The starting design was a 115-residue nanobody that lay against a strand and adjoining loop of its target, the energy transducer TonB from Pedomonas.

Target sequence: MVSNRFCRLLMKAMLLTGLPALAAPAQAADPWLKEAESRLATTRTYPRSAQVRKETGTAVLAVQVDGNGLITGYKVAQSSGSDILDREAERTLDRIGQFSPTANRQPRTATVRVTWPGPQDKLIN

Starting design: QVQLVESGGGLVQAGGSLRLSCAASGFTGSISTMYWYRQAPGKEREWVAAINLRGGRTEYADSVKGRFTISRDNAKNTVYLQMNSLKPEDTAVYYCYVSFFGEYWGQGTQVTVSA

Predicted complex (target, then binder):
């Protein structure tokens, strides 16, 4: 006979796996954020000075917008490892100026990533 | 520490001019948009003008368009409001405002326009 403790453990495990963990915060995919990052990826350039130096990486920026998506401020939260690329990420935000309106027309903060892929990133694909 | 400090207010006759300044300090990062608001006695605070970081986009409330000019000196992190052809209805406390991972208001500077 299985012990009560063993049965309870199985029930808890089933509940944890059955909760479509739902909700899974990972599934809290943010359509606004995905669009913003896509816009950064398509608007950014690869500065010639960074190309010549073969500088690659990901800049992470904290961005604040109003309810209409107007960019009100930004800061580099994590450097790409390249001052040139970090500056291009900032210039890219300046060129964009305004994202789509927020879902509820309220101001928001977002953490956005801008990537210049390196050879290793290409090999992964 | 984060500060917005306005200056340049005063008493002026109708038809006169004033130039307001707002110096921003202590901010880490880039303030992309800077704003002027005003509040007349007994009225709600109202937006007056806005300018983006590059200075290429300016916006104005209809009541001041053509008379007020917003400008900015990024090296000094300072925004200006040139107010021309002042009217008694421009009498208010003028506030500098930024939204930068929080909302920041200056203490305000009084502008009084006498008839």
């Amino acid at each position: 006979m299985v012990s009560n403790r063993f049965c309870r453990l199985l029930m808890k495990a089933m509940l944890l796996t059955g909760l479509p963990a739902l909700a899974a915060p990972a599934q809290a995919a943010d359509p606004w954020l995905k669009e913003a990052e896509s816009r950064l990826a398509t608007t950014r350039t690869y500065p010639r000075s960074a190309q010549v130096r073969k500088e690659t990486g990901t800049a992470v920026l904290a961005v604040q917008v109003d309810g209409n998506g107007l960019i009100t401020g930004y800061k580099v939260a994590q450097s790409s490892g390249s001052d040139i690329l970090d500056r291009e990420a900032e210039r890219t935000l300046d060129r964009i100026g305004q994202f789509s309106p927020t879902a509820n027309r309220q101001p928001r903060t977002a953490t956005v990533r801008v990537t210049w892929p390196g050879p290793q990133d290409k090999l992964i694909n | 520490q984060v500060q917005l400090v306005e200056s340049g207010g005063g008493l002026v006759q109708a038809g006169g001019s004033l130039r307001l300044s707002c110096a921003a300090s202590g901010f880490t990062g880039s303030i992309s948009t800077m704003y002027w608001y005003r509040q007349a006695p007994g009225k709600e605070r109202e937006w007056v003008a806005a300018i983006n970081l590059r200075g290429g986009r300016t916006e104005y409330a209809d009541s001041v368009k053509g008379r007020f000019t917003i400008s900015r000196d990024n090296a000094k992190n300072t925004v200006y409001l040139q107010m021309n052809s002042l009217k008694p209805e421009d009498t208010a406390v003028y506030y500098c405002y930024v939204s930068f991972f929080g909302e920041y208001w200056g203490q305000g500077t009084q502008v009084t326009v006498s008839a």

Numbering runs sequentially along each chain, without an antibody scheme. In the binder's CDR1 loop, S30 formed a backbone-to-backbone hydrogen bond with target Y74, as S32 and T33 did with target T72. In CDR2, R54 made a salt bridge with target D94. In CDR3, S99 hydrogen-bonded to target Q64 and T72, F100 rested on target G73, and F101 lay across target A62, V63, Q64, G73, Y74, K75 and T109.

All structures and binding effects here were computed and would need confirming by experiment. Each trial edited the best design so far, the incumbent, and edits were carried forward only where stated.

The first trial, T33P, was expected to bind less tightly than the incumbent. Threonine had hydrogen-bonded to the backbone of target I71 and T72. Proline, lacking both a hydroxyl and an amide hydrogen, merely leaned on T72, and the binder shifted. The missing backbone donor probably contributed.

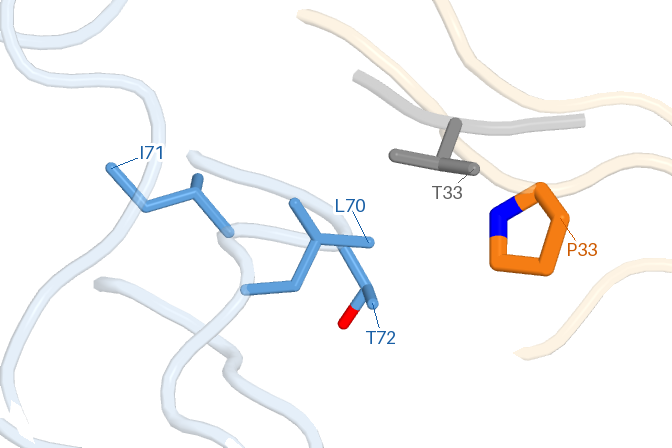
T33P beside target L70, I71 and T72, with the old side chain gray, the new one orange and target residues blue. Each close-up shows one of several predicted models, with close polar atoms joined by dashes; the discussion ignores those that don't recur across predictions.

After S30G+S99P, the binder was predicted to hold on far more loosely than the incumbent. It could not be placed reliably, so its contacts were unknown. Glycine removed a side chain beside target Y74, while proline removed the hydroxyl bonded to target Q64 and constrained CDR3. Either could have been responsible.

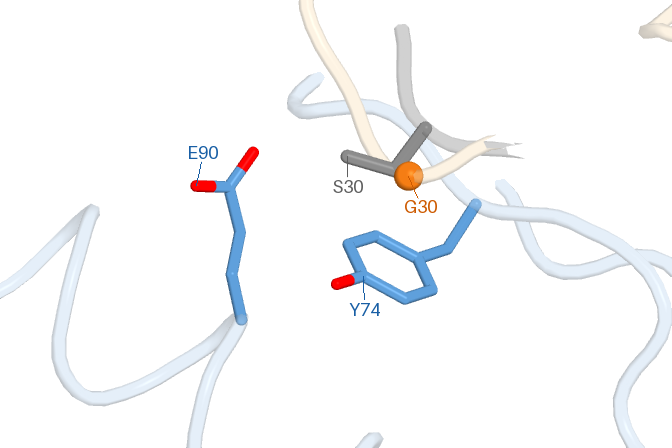
S30G with target Y74 and E90.

Set against the incumbent, G102L showed far inferior computed binding. The glycine had only grazed target Q64, yet leucine left the binding position uncertain. CDR3 may have needed glycine's small size or its unusual freedom of backbone angles.

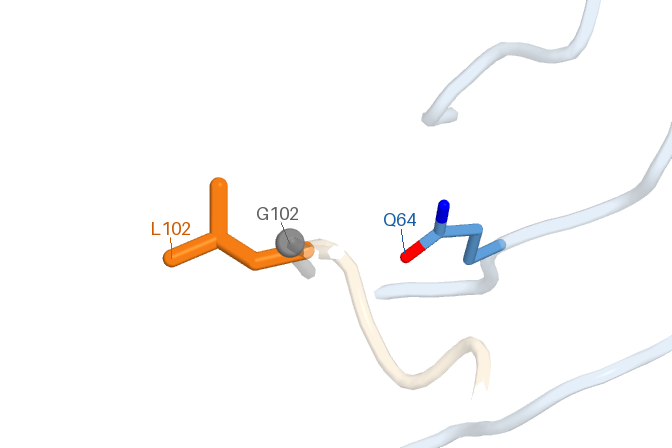
G102L near target Q64, overlaid on the earlier design's pose.

T33A was expected to bind less tightly than the incumbent. Alanine lost the hydrogen bonds to target I71 and T72 and scarcely reached T72. The binder moved, and its S32 came away from target I71. Because alanine retains an amide hydrogen, this suggested that a larger side chain helped seat the backbone.

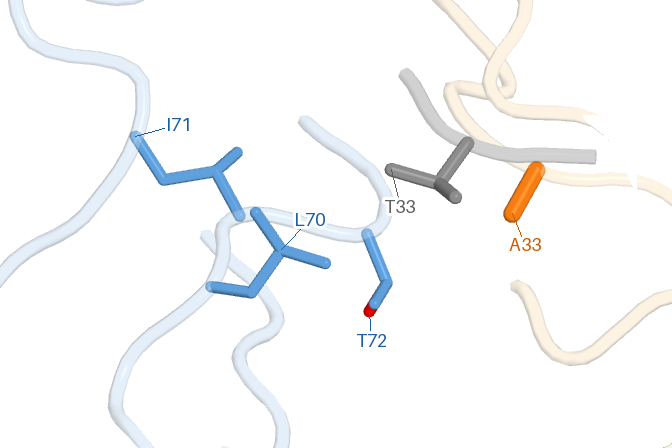
T33A with target L70, I71 and T72.

After R54G+F101L, the modelled hold was much looser than the incumbent's. No dependable pose emerged. Glycine removed the positive charge paired with target D94, and leucine replaced the ring covering the patch around target A62 and K75. The trial could not separate these costs.

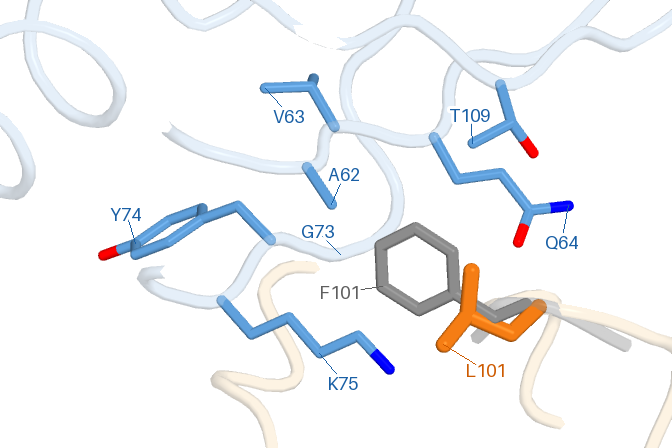
F101L on the earlier design's pose, with target A62–Q64, G73–K75 and T109.

When F101S was compared with the incumbent, its predicted binding was far inferior. The broad contact made by phenylalanine gave way to no settled placement at all. This lone edit implied that small, polar serine could not replace the ring's nonpolar surface.

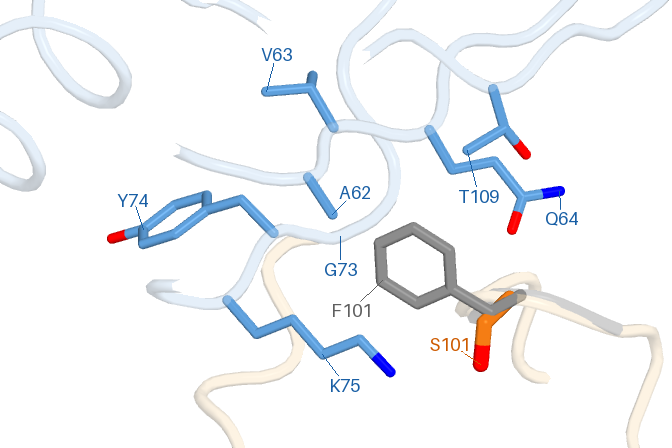
F101S on the earlier design's pose, amid target A62–Q64, G73–K75 and T109.

Y35R+F101L was expected to bind far less tightly than the incumbent. The binder's Y35 had lightly brushed target D66, L70 and T72. Arginine might in principle have paired with that aspartate, but combined with the loss of the F101 ring it yielded no credible complex.

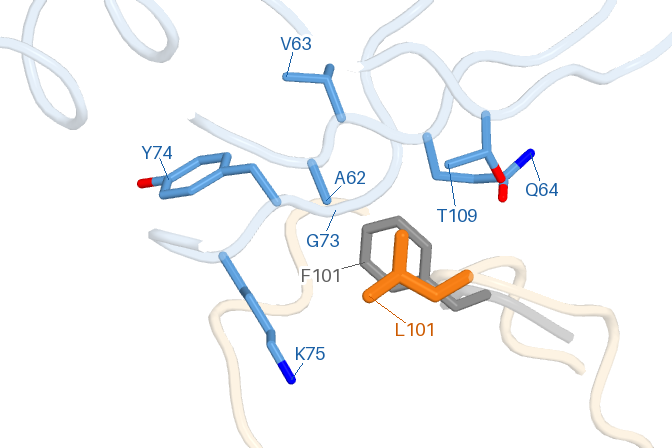
F101L among target A62–Q64, G73–K75 and T109.

After G29I+S30F, the binder was predicted to hold on more loosely than the incumbent. Neither new residue kept steady contact with the target. The binder slid, its I31 taking over the backbone bond to target Y74 while its S32 lost the bond to target T72. The added bulk may have disturbed the alignment of CDR1.

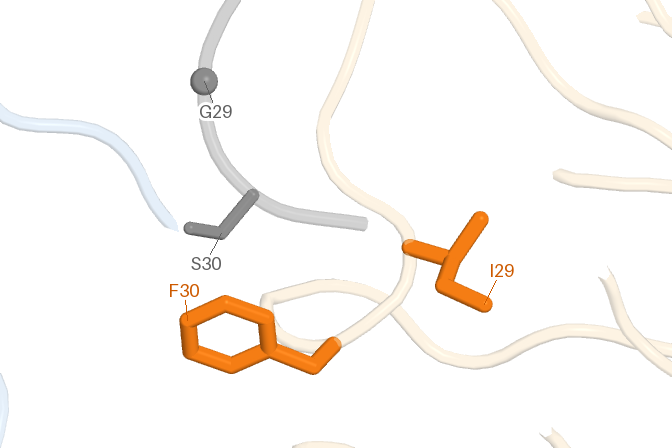
G29I+S30F, with the old binder overlaid on the new pose and no target residue near enough to draw.

Against the incumbent, L53M+F101L was computed to be the inferior binder. Position 53 had no stable target contact before or after. L101 kept the backbone bond to target Q64 and still met target A62, K75 and T109, but lost the rest of the ring's packing. Leucine, though hydrophobic, apparently covered too little.

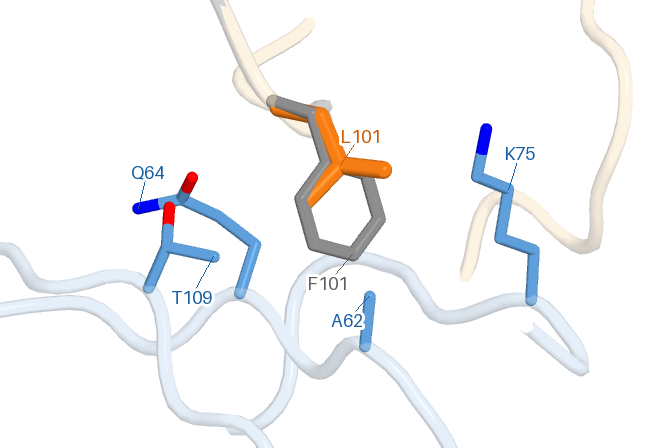
F101L with target A62, Q64, K75 and T109, the old binder overlaid on the new pose.

L53R+F101Y was expected to bind much less tightly than the incumbent. Tyrosine preserved the ring but added a hydroxyl that could be costly to bury, while arginine added charge beside the binder's R54. With no trustworthy pose, the contacts could not say which mattered.

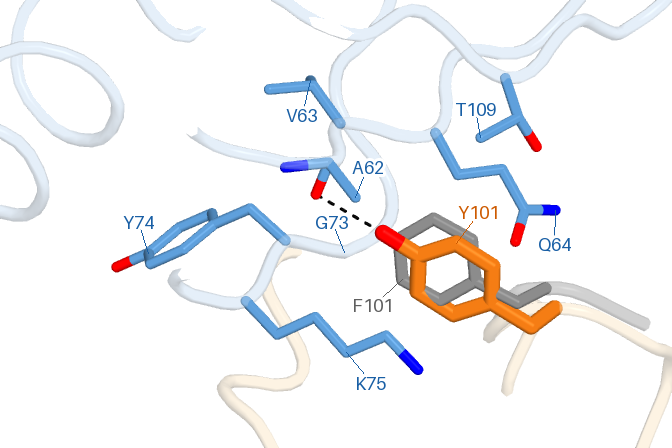
F101Y among target A62–Q64, G73–K75 and T109.

After G29Y+S32L, the predicted grip was far looser than the incumbent's. G29 had skimmed target Y74 and K75, and S32 had nestled against target I71 and T72. The variant found no clear placement, perhaps because larger side chains hindered the close approach that backbone pairing requires.

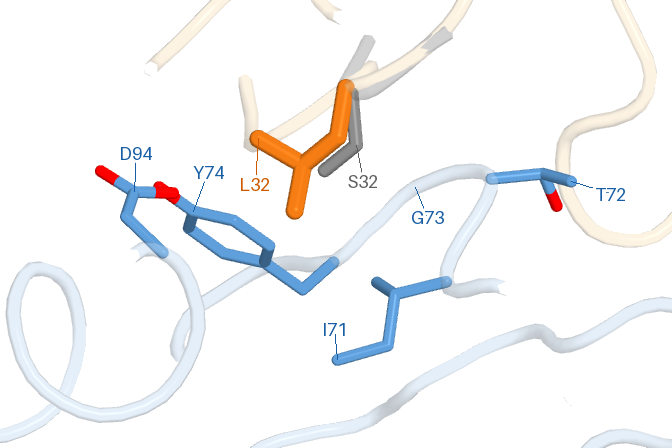
S32L on the earlier design's pose, with target I71–Y74 and D94.

Set against the incumbent, S99A showed superior computed binding. Alanine gave up the hydrogen bond to target Q64, kept its backbone bond to target T72 and gained packing there. A hydroxyl must shed water to enter an interface, and this one's bond may not have repaid that cost. The S99A design became the incumbent.

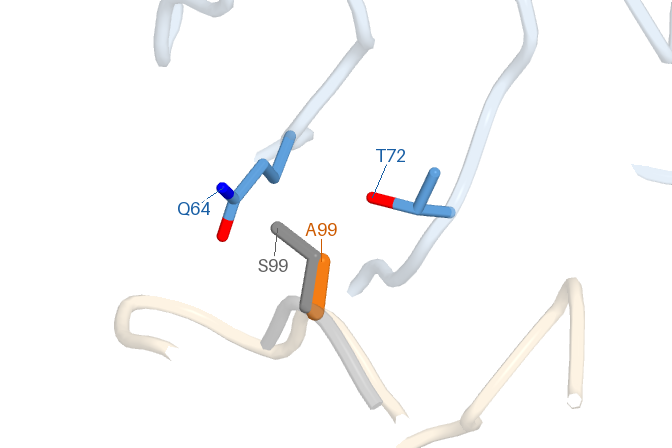
S99A with target Q64 and T72.

S32H+T33P was expected to bind far less tightly than the new incumbent. Both positions lost their backbone bonds to target T72 and kept only glancing contact. In the shifted binder, A99 also lost its bond to that residue, and I31 replaced S30 against target Y74. Disrupted backbone pairing was the likely cause.

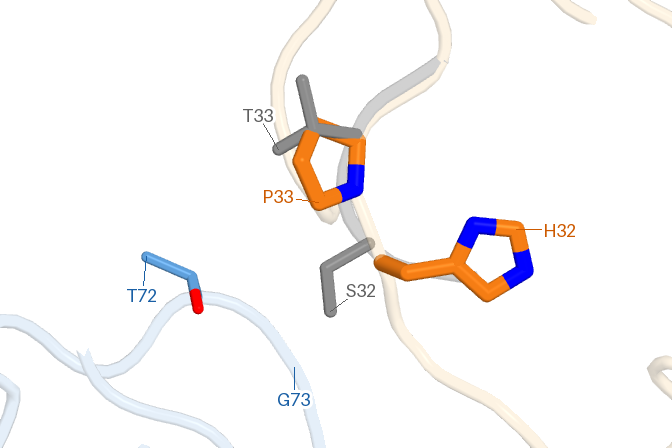
S32H+T33P with target T72 and G73, the old binder overlaid on the new pose.

After G29W, the modelled hold was far looser than the incumbent's. Glycine had made only faint contact with target Y74 and K75, and tryptophan left the pose unresolved. Like the earlier enlargements here, this suggested a need for smallness or flexibility, now without a second edit to confuse matters.

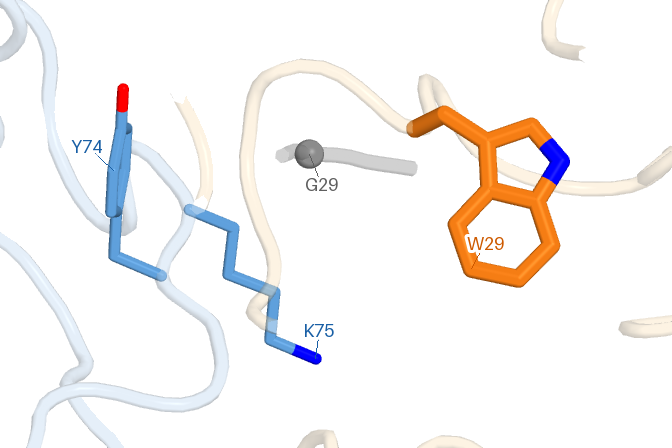
G29W on the earlier design's pose, near target Y74 and K75.

Compared with the incumbent, S32H alone gave inferior predicted binding. Histidine kept the backbone bond to target T72, reached target Y74 and hydrogen-bonded to target D94. However, the binder's T33 lost its packing on target L70 and bond to target I71, and A99's backbone bond moved from target T72 to Q64. Disturbing the neighbours seemingly outweighed the new contacts.

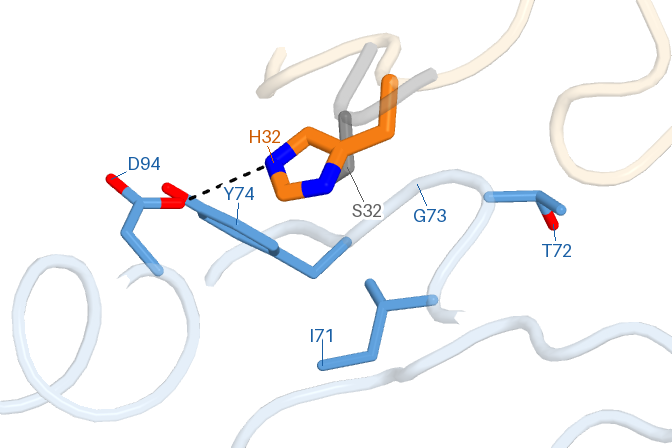
S32H with target I71–Y74 and D94.

S32H+G55I was expected to bind less tightly than the incumbent. Histidine now bonded to the backbone of target I71 and spread along the strand, while I55 just reached target L70, which glycine had not. The same losses recurred at the binder's T33 and A99, again suggesting that histidine unsettled its surroundings.

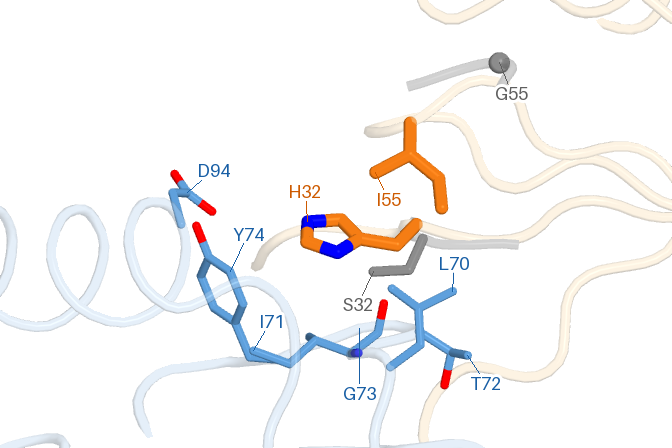
S32H+G55I with target L70–Y74 and D94, the old binder overlaid on the new pose.

After T33P, this time on top of S99A, the binder was predicted to hold on far more loosely than the incumbent. Threonine had lain against target L70 and T72 and bonded to the target backbone. With proline no reliable pose remained, consistent with a need for the amide hydrogen.

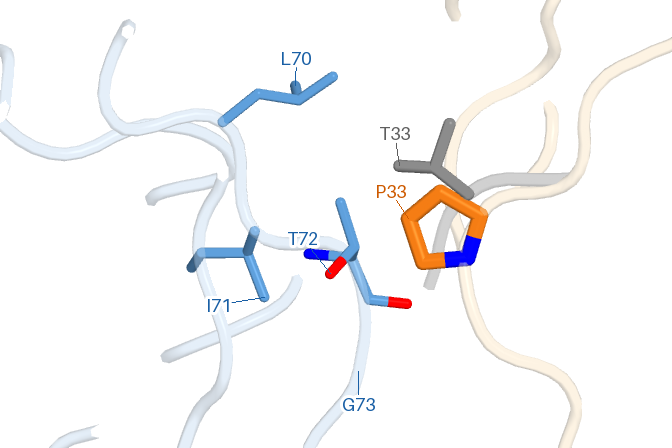
T33P on the earlier design's pose, with target L70–G73.

Set against the incumbent, S30T+T33W showed far superior computed binding. T30 preserved serine's backbone bond and packing with target Y74. W33 gave up the bond to target I71 but kept the backbone bond to target T72 and the packing on target L70 and T72. Elsewhere, the binder's S32, A99 and F101 lost packing on target I71, T72 and G73, respectively. These contacts alone did not explain the gain. Tryptophan may have buried more nonpolar surface, but neither edit was tried alone. Both were carried forward.

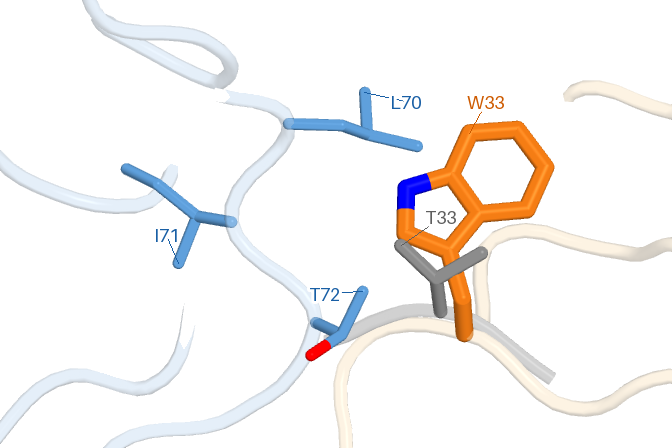
T33W with target L70, I71 and T72.

The best design overall was S30T+T33W+S99A, with a confidently modelled interface and far better predicted binding than the start.

Final design: QVQLVESGGGLVQAGGSLRLSCAASGFTGTISWMYWYRQAPGKEREWVAAINLRGGRTEYADSVKGRFTISRDNAKNTVYLQMNSLKPEDTAVYYCYVAFFGEYWGQGTQVTVSA

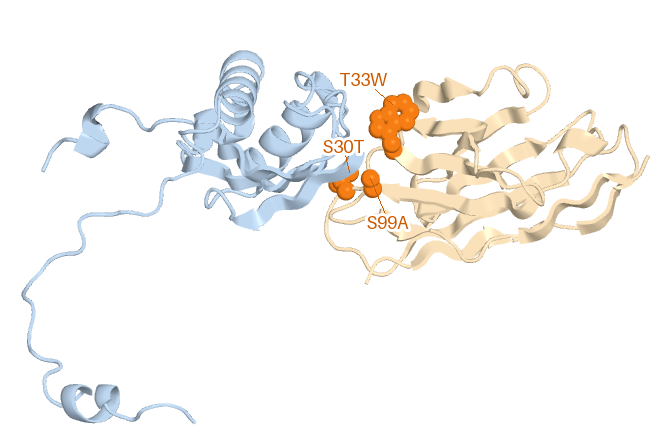
The final complex, with the target pale blue, the binder pale orange and the side chains changed by S30T+T33W+S99A as orange spheres.

For this target, the predictions favored a binder whose positions 30, 32 and 33 paired with the backbone of target Y74 and T72. Threonine at 30 together with tryptophan at 33 served best, with small serine at 32. In CDR3 they favored alanine over serine at 99, and phenylalanine at 101 to cover the patch around target A62, Y74 and T109. The binder's R54 stayed paired with target D94 and its F100 stayed on target G73, although neither was tested in isolation.

They disfavored proline or alanine at binder position 33, histidine at 32, serine at 101, and bulky replacements for the glycines at 29 and 102, even though those glycines hardly met the target. Leucine and tyrosine at 101 also fared poorly, though only ever tried alongside other edits. Extra contacts brought no predicted benefit when they came with disruption along the target's L70–Y74 stretch.